User: How can a small helical protein grip a surface where greasy side chains lie among charged groups and exposed loop backbone? The target is a bacterial pyridoxamine 5'-phosphate oxidase family protein, and the binder has 63 residues.

Target sequence: MSVLEQLNMLLDGQPVASLAVLEQGSPAVSLVPFVVQRDPLRFAIVISDLSAHTQALRADPRAALLIHEPPTPGDPRSNHALSRVMVSGEAQFLSREEAQAQGFEALYRAKYEIAEMILGLADFHFCQIVPKTGSFIQGFGHAFRLRGPNLDQLEHLGRA

Starting binder: SDREFEMIIAMIDNLMGHLNEGERERVKELRREWADNPNDPEVRRRVLRELRDILREVKERAR

Predicted structure:
Amino acid sequence: MSVLEQLNMLLDGQPVASLAVLEQGSPAVSLVPFVVQRDPLRFAIVISDLSAHTQALRADPRAALLIHEPPTPGDPRSNHALSRVMVSGEAQFLSREEAQAQGFEALYRAKYEIAEMILGLADFHFCQIVPKTGSFIQGFGHAFRLRGPNLDQLEHLGRA
Amino acid sequence: SDREFEMIIAMIDNLMGHLNEGERERVKELRREWADNPNDPEVRRRVLRELRDILREVKERAR
Repeated sequence: MSVLEQLNMLLDGQPVASLAVLEQGSPAVSLVPFVVQRDPLRFAIVISDLSAHTQALRADPRAALLIHEPPTPGDPRSNHALSRVMVSGEAQFLSREEAQAQGFEALYRAKYEIAEMILGLADFHFCQIVPKTGSFIQGFGHAFRLRGPNLDQLEHLGRA
Repeated sequence: SDREFEMIIAMIDNLMGHLNEGERERVKELRREWADNPNDPEVRRRVLRELRDILREVKERAR
């Protein structure tokens, strides 16, 4: 399996990402569901006005996502070798019409069984993260900088 | 599925300040039941259903 295939399996396979935002200038982190669209690469999250990160992103759109493989059950050493992708970029809130036209609602329905319940509520917002920079670490293996509009141009940085 | 569980738990965690004490305790119990019954589809299905109900109630009552 190529490095790029491993990266894509991670992006497509994980149920949640760690989201970093700026709350009144201070870093804050939370877990969010997300979907991935390519050509160009976009991440979309579905968030609530009840959540602090929603208000933070409205005030300051700078964001980062960490997506990592889960640890192996019963093997605590796996916690030190998780393959992971880190992406920094900016958030853009979408209207429900824009999210539908972009295809994010369809991706959300395909990924999560709960999607119909969430999309039927008044309090949901799609927010896309437009990536600017990225990196990928293969467990104990190698580290890469990710480049290009799909973050699929890999620059080897060294062994992790 | 594990995907649905992780997703719903993440959403509930982001709304934790809006849960009442009974709901917070119930979420803790449901997390334990999930962890303790990895091969019991009936328990896992019930856990997901109850978590979805908590999430819906919190979001509906806050509007």

Reply: It has to cover the nonpolar patches while giving buried polar groups partners to replace water. Initially, the binder's first helix runs past target Pro15, Leu31, Pro33, Tyr112 and Ile114, while its third meets target Met117, Leu121 and Asp123. Both reach target Leu50. All structures and binding effects here come from a prediction model, not from measurement. Mutations are always in the binder, and each variant is compared with the baseline, the best design so far.

User: What does Glu6Lys + Arg56Gln do?

Reply: Predicted binding is essentially unchanged, so the baseline stays. Lys6 rests on target Pro15 as glutamate does, suggesting that charge matters little there. Gln56 only grazes target Met117, which arginine lies against.

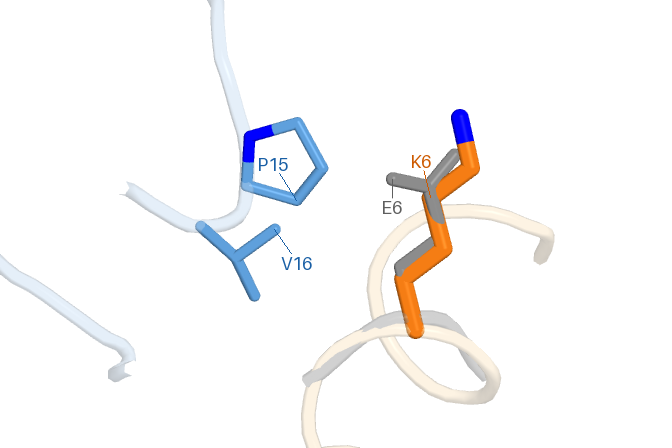
Glu6Lys beside target Pro15 and Val16, with the old side chain gray, the new one orange and target residues blue. These views use one predicted model apiece and draw its polar contacts as dashes; some don't hold up in repeat predictions, and the text doesn't count them.

User: How about Arg3Ser + Glu4Phe + Glu6Val + Asn14Lys?

Reply: The calculation strongly disfavors it, and finds no reliable binding arrangement. In the baseline, Glu4 hydrogen-bonds to the backbone of target Glu113 and Ile114, and Asn14 to that of target Leu31. Phenylalanine's ring cannot accept such bonds, a possible cause among four simultaneous changes.

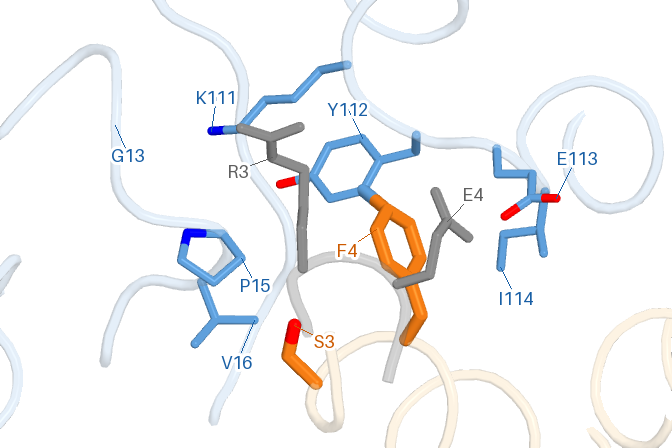
Glu4Phe and Arg3Ser near target Pro15, Tyr112, Glu113 and Ile114.

User: And Glu4Tyr + Met7Leu?

Reply: The predicted effect is strongly negative, again without a dependable complex. Glu4's backbone bonds are at stake, as is Met7's fit among target Pro33, Tyr108, Tyr112 and Ile114. Either the aromatic ring or the branched leucine might fit poorly.

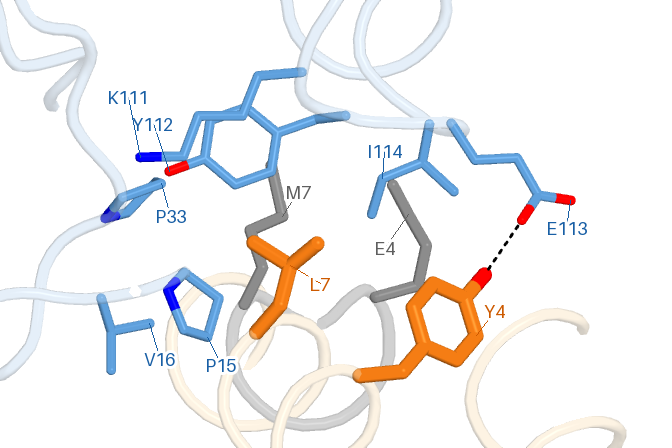
Met7Leu and Glu4Tyr near target Pro33, Tyr112, Glu113 and Ile114.

User: What about His18Phe + Arg56Met + Lys59Arg + Ala62Gly?

Reply: Predicted binding is improved, and all four enter the baseline. Met56 adds target Leu121 to the existing Met117 contact, plausibly because a flexible nonpolar chain suits that greasy pair. Arg59 keeps the salt bridge to target Asp123, though not lysine's backbone bond. Phe18 still touches target Leu50 but gives up a backbone bond there, and Gly62 scarcely reaches it. No single mutation can take the credit.

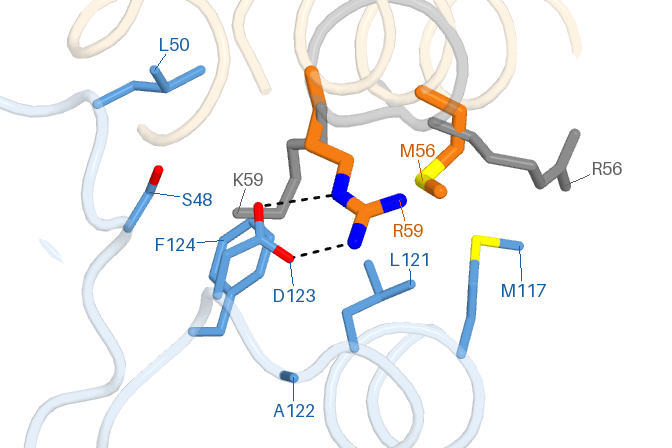
Lys59Arg and Arg56Met beside target Met117, Leu121 and Asp123.

User: What happens with Ala10Asp + Phe18Gln?

Reply: Predicted binding is sharply reduced, and the binder's placement becomes uncertain. Ala10 sits against target Leu31 and Phe18 against target Leu50. Putting polar groups on both leucines probably sheds water without gaining partners, which is especially costly for charged aspartate.

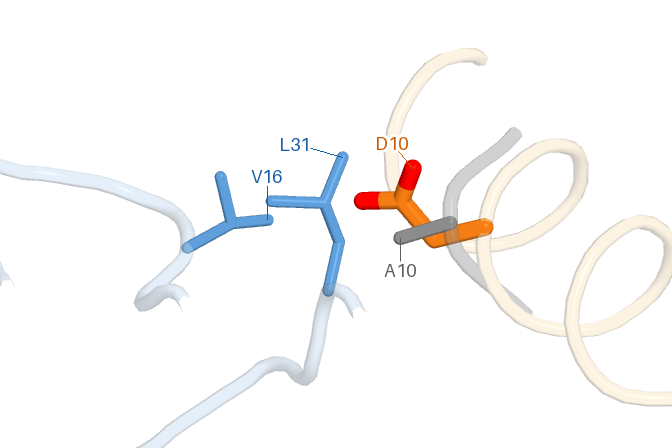
Ala10Asp near target Val16 and Leu31.

User: And Phe18Asn + Met56Phe?

Reply: This pair is heavily disfavored by the calculation. Asn18 hardly reaches target Leu50, while Phe56 keeps target Met117 but loses Leu121. Two nonpolar contacts weaken together, and the rigid ring may be unable to follow methionine's path.

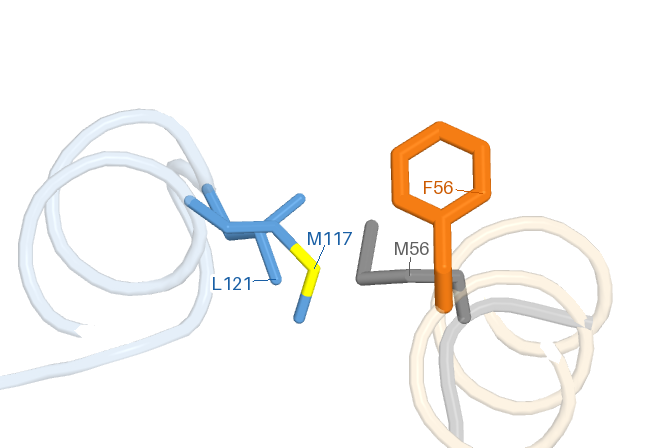
Met56Phe beside target Met117 and Leu121.

User: How does Arg3Gln + Glu6Ala + Leu15Arg + Val58Leu fare?

Reply: The predicted effect is very negative, with no trustworthy placement. Binder Leu15 normally lies on target Leu50, so a charge there is one suspect. Arg3's contacts with target Pro15, Lys111 and Tyr112 are also at risk, whereas Val58 only brushes the target.

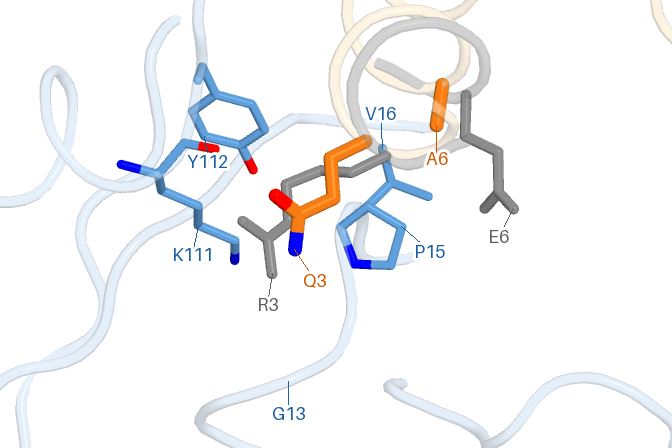
Arg3Gln and Glu6Ala near target Pro15, Lys111 and Tyr112.

User: What of Arg3Glu + Asn14Gly + Arg59Met + Gly62Ala?

Reply: Predicted binding is greatly reduced. Glu3 keeps only target Pro15. Gly14 bonds through its backbone to target Ser51, replacing asparagine's contacts with target Leu31 and His53. Met59 meets target Leu50, Leu121 and Phe124, and Ala62 regains Leu50, but the salt bridge to target Asp123 disappears. The extra packing apparently cannot offset the losses.

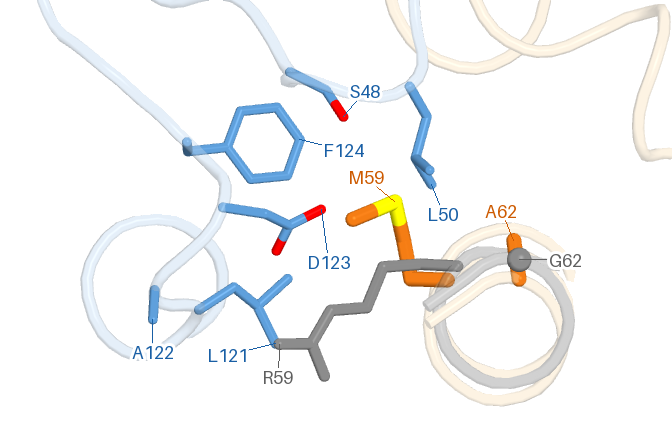
Arg59Met and Gly62Ala near target Leu50, Leu121, Asp123 and Phe124.

User: What does Glu4Asp do alone?

Reply: The calculation favors it, so Asp4 joins the baseline. It keeps both backbone bonds to target Glu113 and Ile114 and now also nestles against target Tyr112 and Ile114, despite Glu113's like charge. The shorter chain may hold the loop more snugly. Elsewhere, Arg59 gains target Phe124 and Arg52 loses target Ile114.

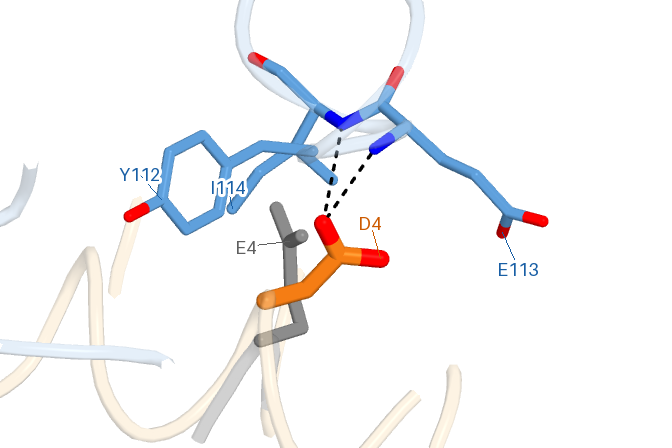
Glu4Asp beside target Tyr112, Glu113 and Ile114.

User: And Asn14Asp + Arg59Glu?

Reply: The predicted effect is negative. Asp14 bonds to target Ser51 instead of the Leu31 backbone, perhaps because it lacks asparagine's hydrogen-bond donor. Glu59 bonds to target Ser48 but faces Asp123 with a like charge. Binder Arg63 takes over the salt bridge and binder Leu55 reaches target Phe124, apparently without making up the difference.

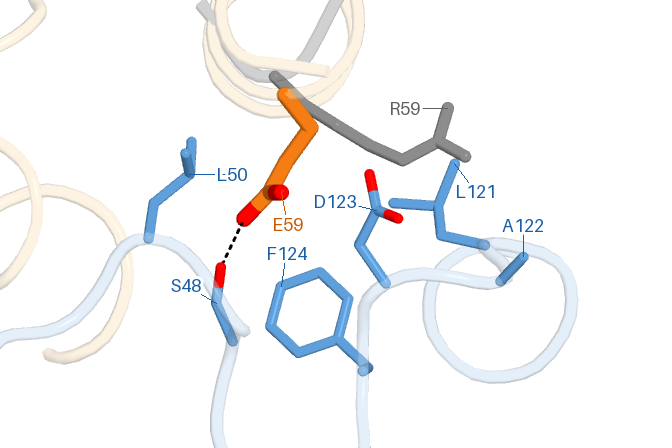
Arg59Glu near target Ser48, Asp123 and Phe124.

User: How about Asp4His + Asn14Ile?

Reply: It is strongly disfavored by the calculation, which settles on no convincing complex. Both mutations replace side chains that bond to target backbone. Isoleucine cannot make Asn14's bond to target Leu31, and histidine may be a poor substitute for the carboxylate at target Glu113 and Ile114.

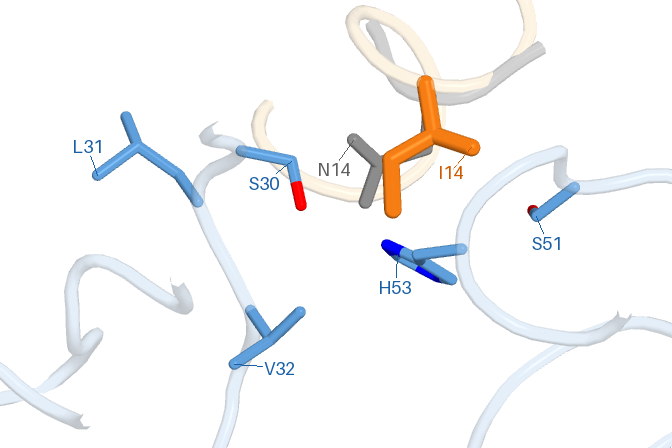
Asn14Ile, laid onto the baseline's pose, near target Leu31, Ser51 and His53.

User: What about Arg3Lys?

Reply: Predicted binding is about the same, and the baseline keeps arginine. Lysine still lies along target Pro15, Lys111 and Tyr112 but lacks the bond to the Lys111 backbone, so that bond seems dispensable.

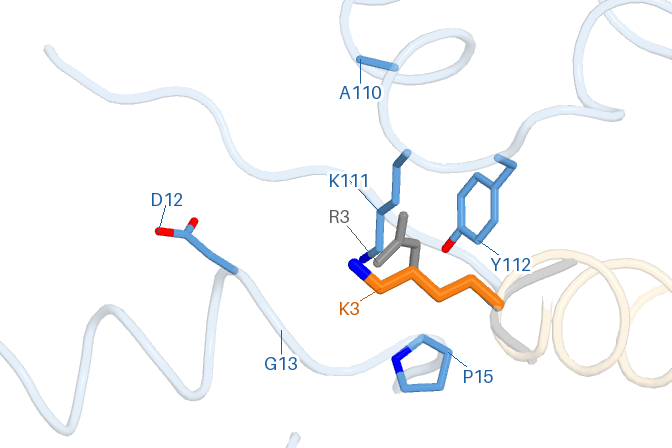
Arg3Lys beside target Pro15, Lys111 and Tyr112.

User: And Glu6Ala + Arg52Ala?

Reply: Here predicted binding is reduced. Ala6 still touches target Pro15, but Ala52 falls almost out of reach of target Met117. Arginine's long hydrocarbon stem may provide useful cover there, although the pair does not isolate it.

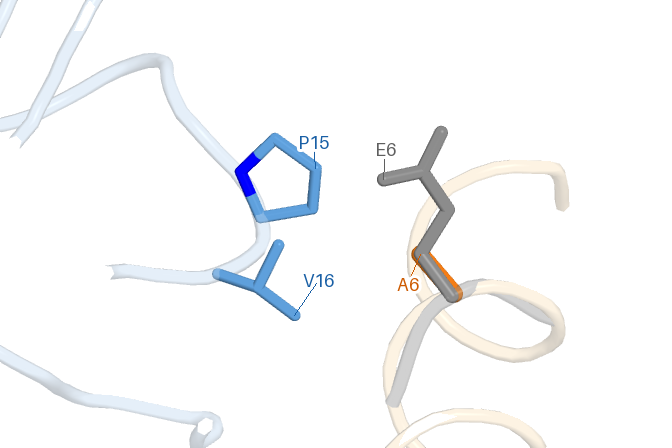
Glu6Ala beside target Pro15 and Val16.

User: What comes of Arg3Thr + Met11Tyr?

Reply: The predicted effect is positive, and both are carried forward. Tyr11 keeps methionine's contacts with target Pro33 and Ile118, adds Val46 and Phe124, and hydrogen-bonds to target Tyr108 and the Val46 backbone. A ring tipped with a hydroxyl seems suited to this greasy pocket with polar partners, though it is not tested alone. Thr3 keeps target Pro15 and Tyr112 but loses Lys111. Asp4 loses its bond to target Ile114, and Arg59 its contact with target Phe124.

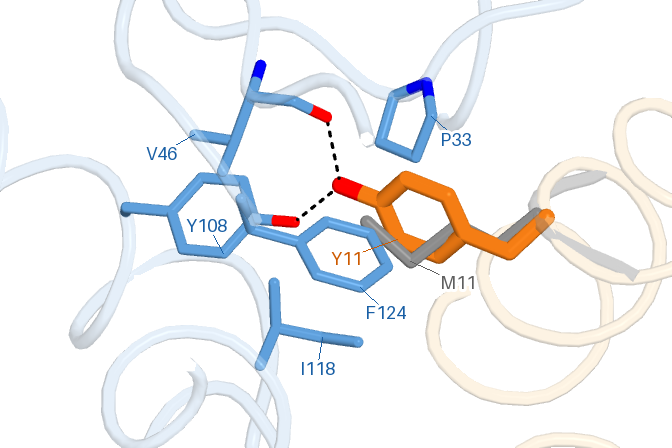
Met11Tyr among target Pro33, Val46, Tyr108, Ile118 and Phe124.

User: How does Asp4Glu + Arg59Lys fare?

Reply: The calculation disfavors it. Yet Glu4 restores the backbone bond to target Ile114, and Lys59 keeps the salt bridge to target Asp123 while adding Ser48, Leu50 and Phe124. The contacts do not explain the result, although it agrees with the earlier preference for Asp4.

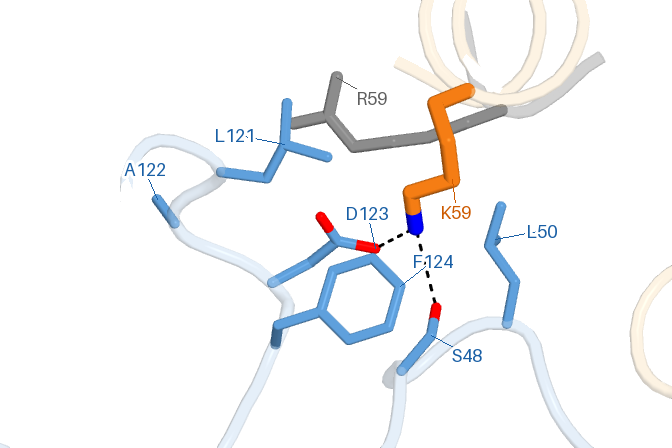
Arg59Lys near target Ser48, Leu50, Asp123 and Phe124.

User: And Met7Tyr + Tyr11Met + Asn14Ser + Arg59Lys?

Reply: Predicted binding is much reduced. Tyr7 bonds to target Tyr108 and adds Ile118, but Met11 retains only target Phe124, losing both of tyrosine's hydrogen bonds. Ser14 trades target Leu31 and His53 for Ser51, while Lys59 keeps its salt bridge. A tyrosine one helical turn away apparently cannot compensate for these losses.

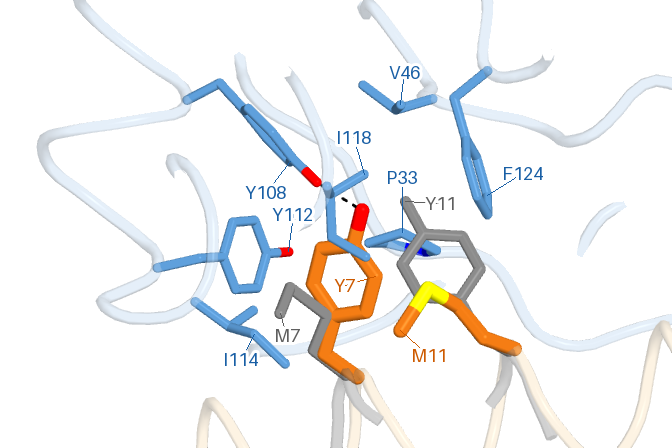
Met7Tyr and Tyr11Met among target Pro33, Val46, Tyr108, Ile118 and Phe124.

User: What does Val47Ile do?

Reply: The predicted effect is neutral, and it is not adopted. Neither side chain at this third-helix position makes lasting contact with the target. Binder Ile8 picks up target Met117, with no evident benefit.

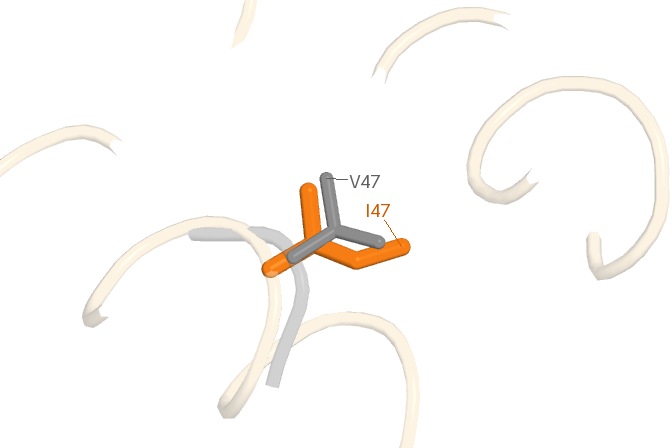
Val47Ile, with no target residue close enough to draw.

User: How about Met7Ala + Ile8Leu?

Reply: Predicted binding is improved, making this the baseline. Ala7 keeps target Pro33 and Tyr112 but gives up Tyr108 and Ile114, while Leu8 meets target Ile114 as isoleucine does. Tyr11 stops packing against target Val46, and Phe18 against target Leu50. These losses do not explain a gain. A smaller residue 7 might relieve crowding beside Tyr11, and both new residues favor helices, but these are guesses.

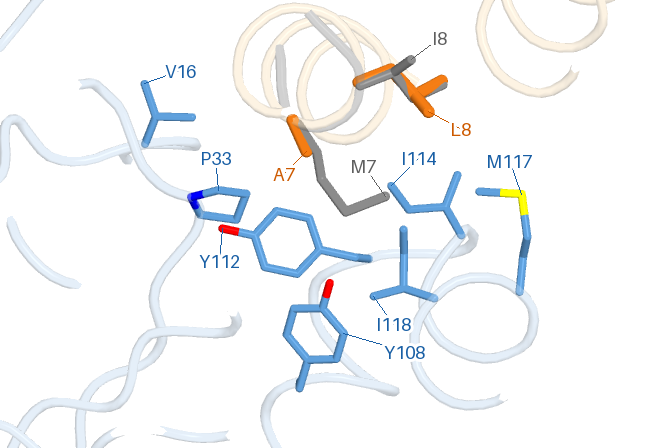
Met7Ala and Ile8Leu near target Pro33, Tyr108, Tyr112 and Ile114.

User: And Ala10Lys + Leu15Arg?

Reply: The predicted effect is strongly negative, and no credible complex emerges. Long, charged side chains replace the nonpolar ones facing target Leu31 and Leu50. Burying charge against leucine is a likely cause, consistent with the earlier variants at both positions.

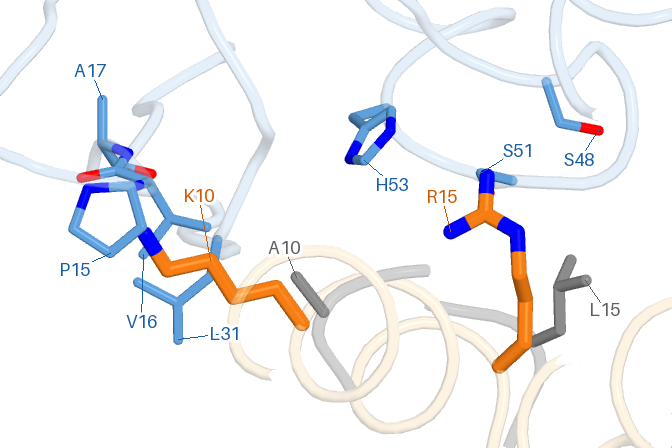
Ala10Lys and Leu15Arg, laid onto the baseline's pose, near target Pro15, Leu31, Ser48 and Ser51.

User: Which design is best overall?

Reply: It is the one carrying Arg3Thr + Glu4Asp + Met7Ala + Ile8Leu + Met11Tyr + His18Phe + Arg56Met + Lys59Arg + Ala62Gly. Its predicted binding is greatly improved over the start, and its interface is modelled with confidence.

Final binder: SDTDFEALIAYIDNLMGFLNEGERERVKELRREWADNPNDPEVRRRVLRELRDILMEVRERGR

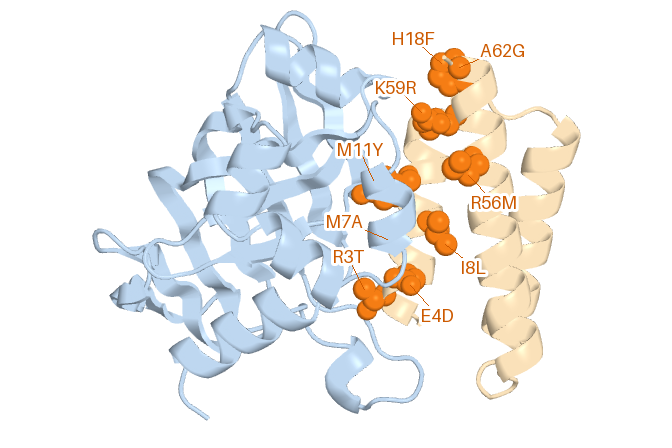
The final complex, with the target pale blue, the binder pale orange and side chains that differ from the start as orange spheres.

User: So what does this target want from a binder?

Reply: The predictions favor three hydrogen-bonding anchors on the first helix: Asp4 at the backbone of target Glu113 and Ile114, Tyr11 reaching target Val46 and Tyr108, and Asn14 at the backbone of target Leu31. Around them go nonpolar residues, with small Ala7 on target Pro33, Leu8 on target Ile114, Ala10 on target Leu31 and Leu15 on target Leu50. On the third helix, they favor long, flexible Arg52 and Met56 over target Met117, and positive Arg59 facing target Asp123. Binder positions 3 and 6 tolerate some variety.

The calculation disfavors variants with rings at binder position 4, charges at 10 or 15, a replacement for Asn14, or no positive charge at 59. Most of this evidence comes from combined mutations, so individual roles remain inferences, and added contacts alone do not guarantee better predicted binding.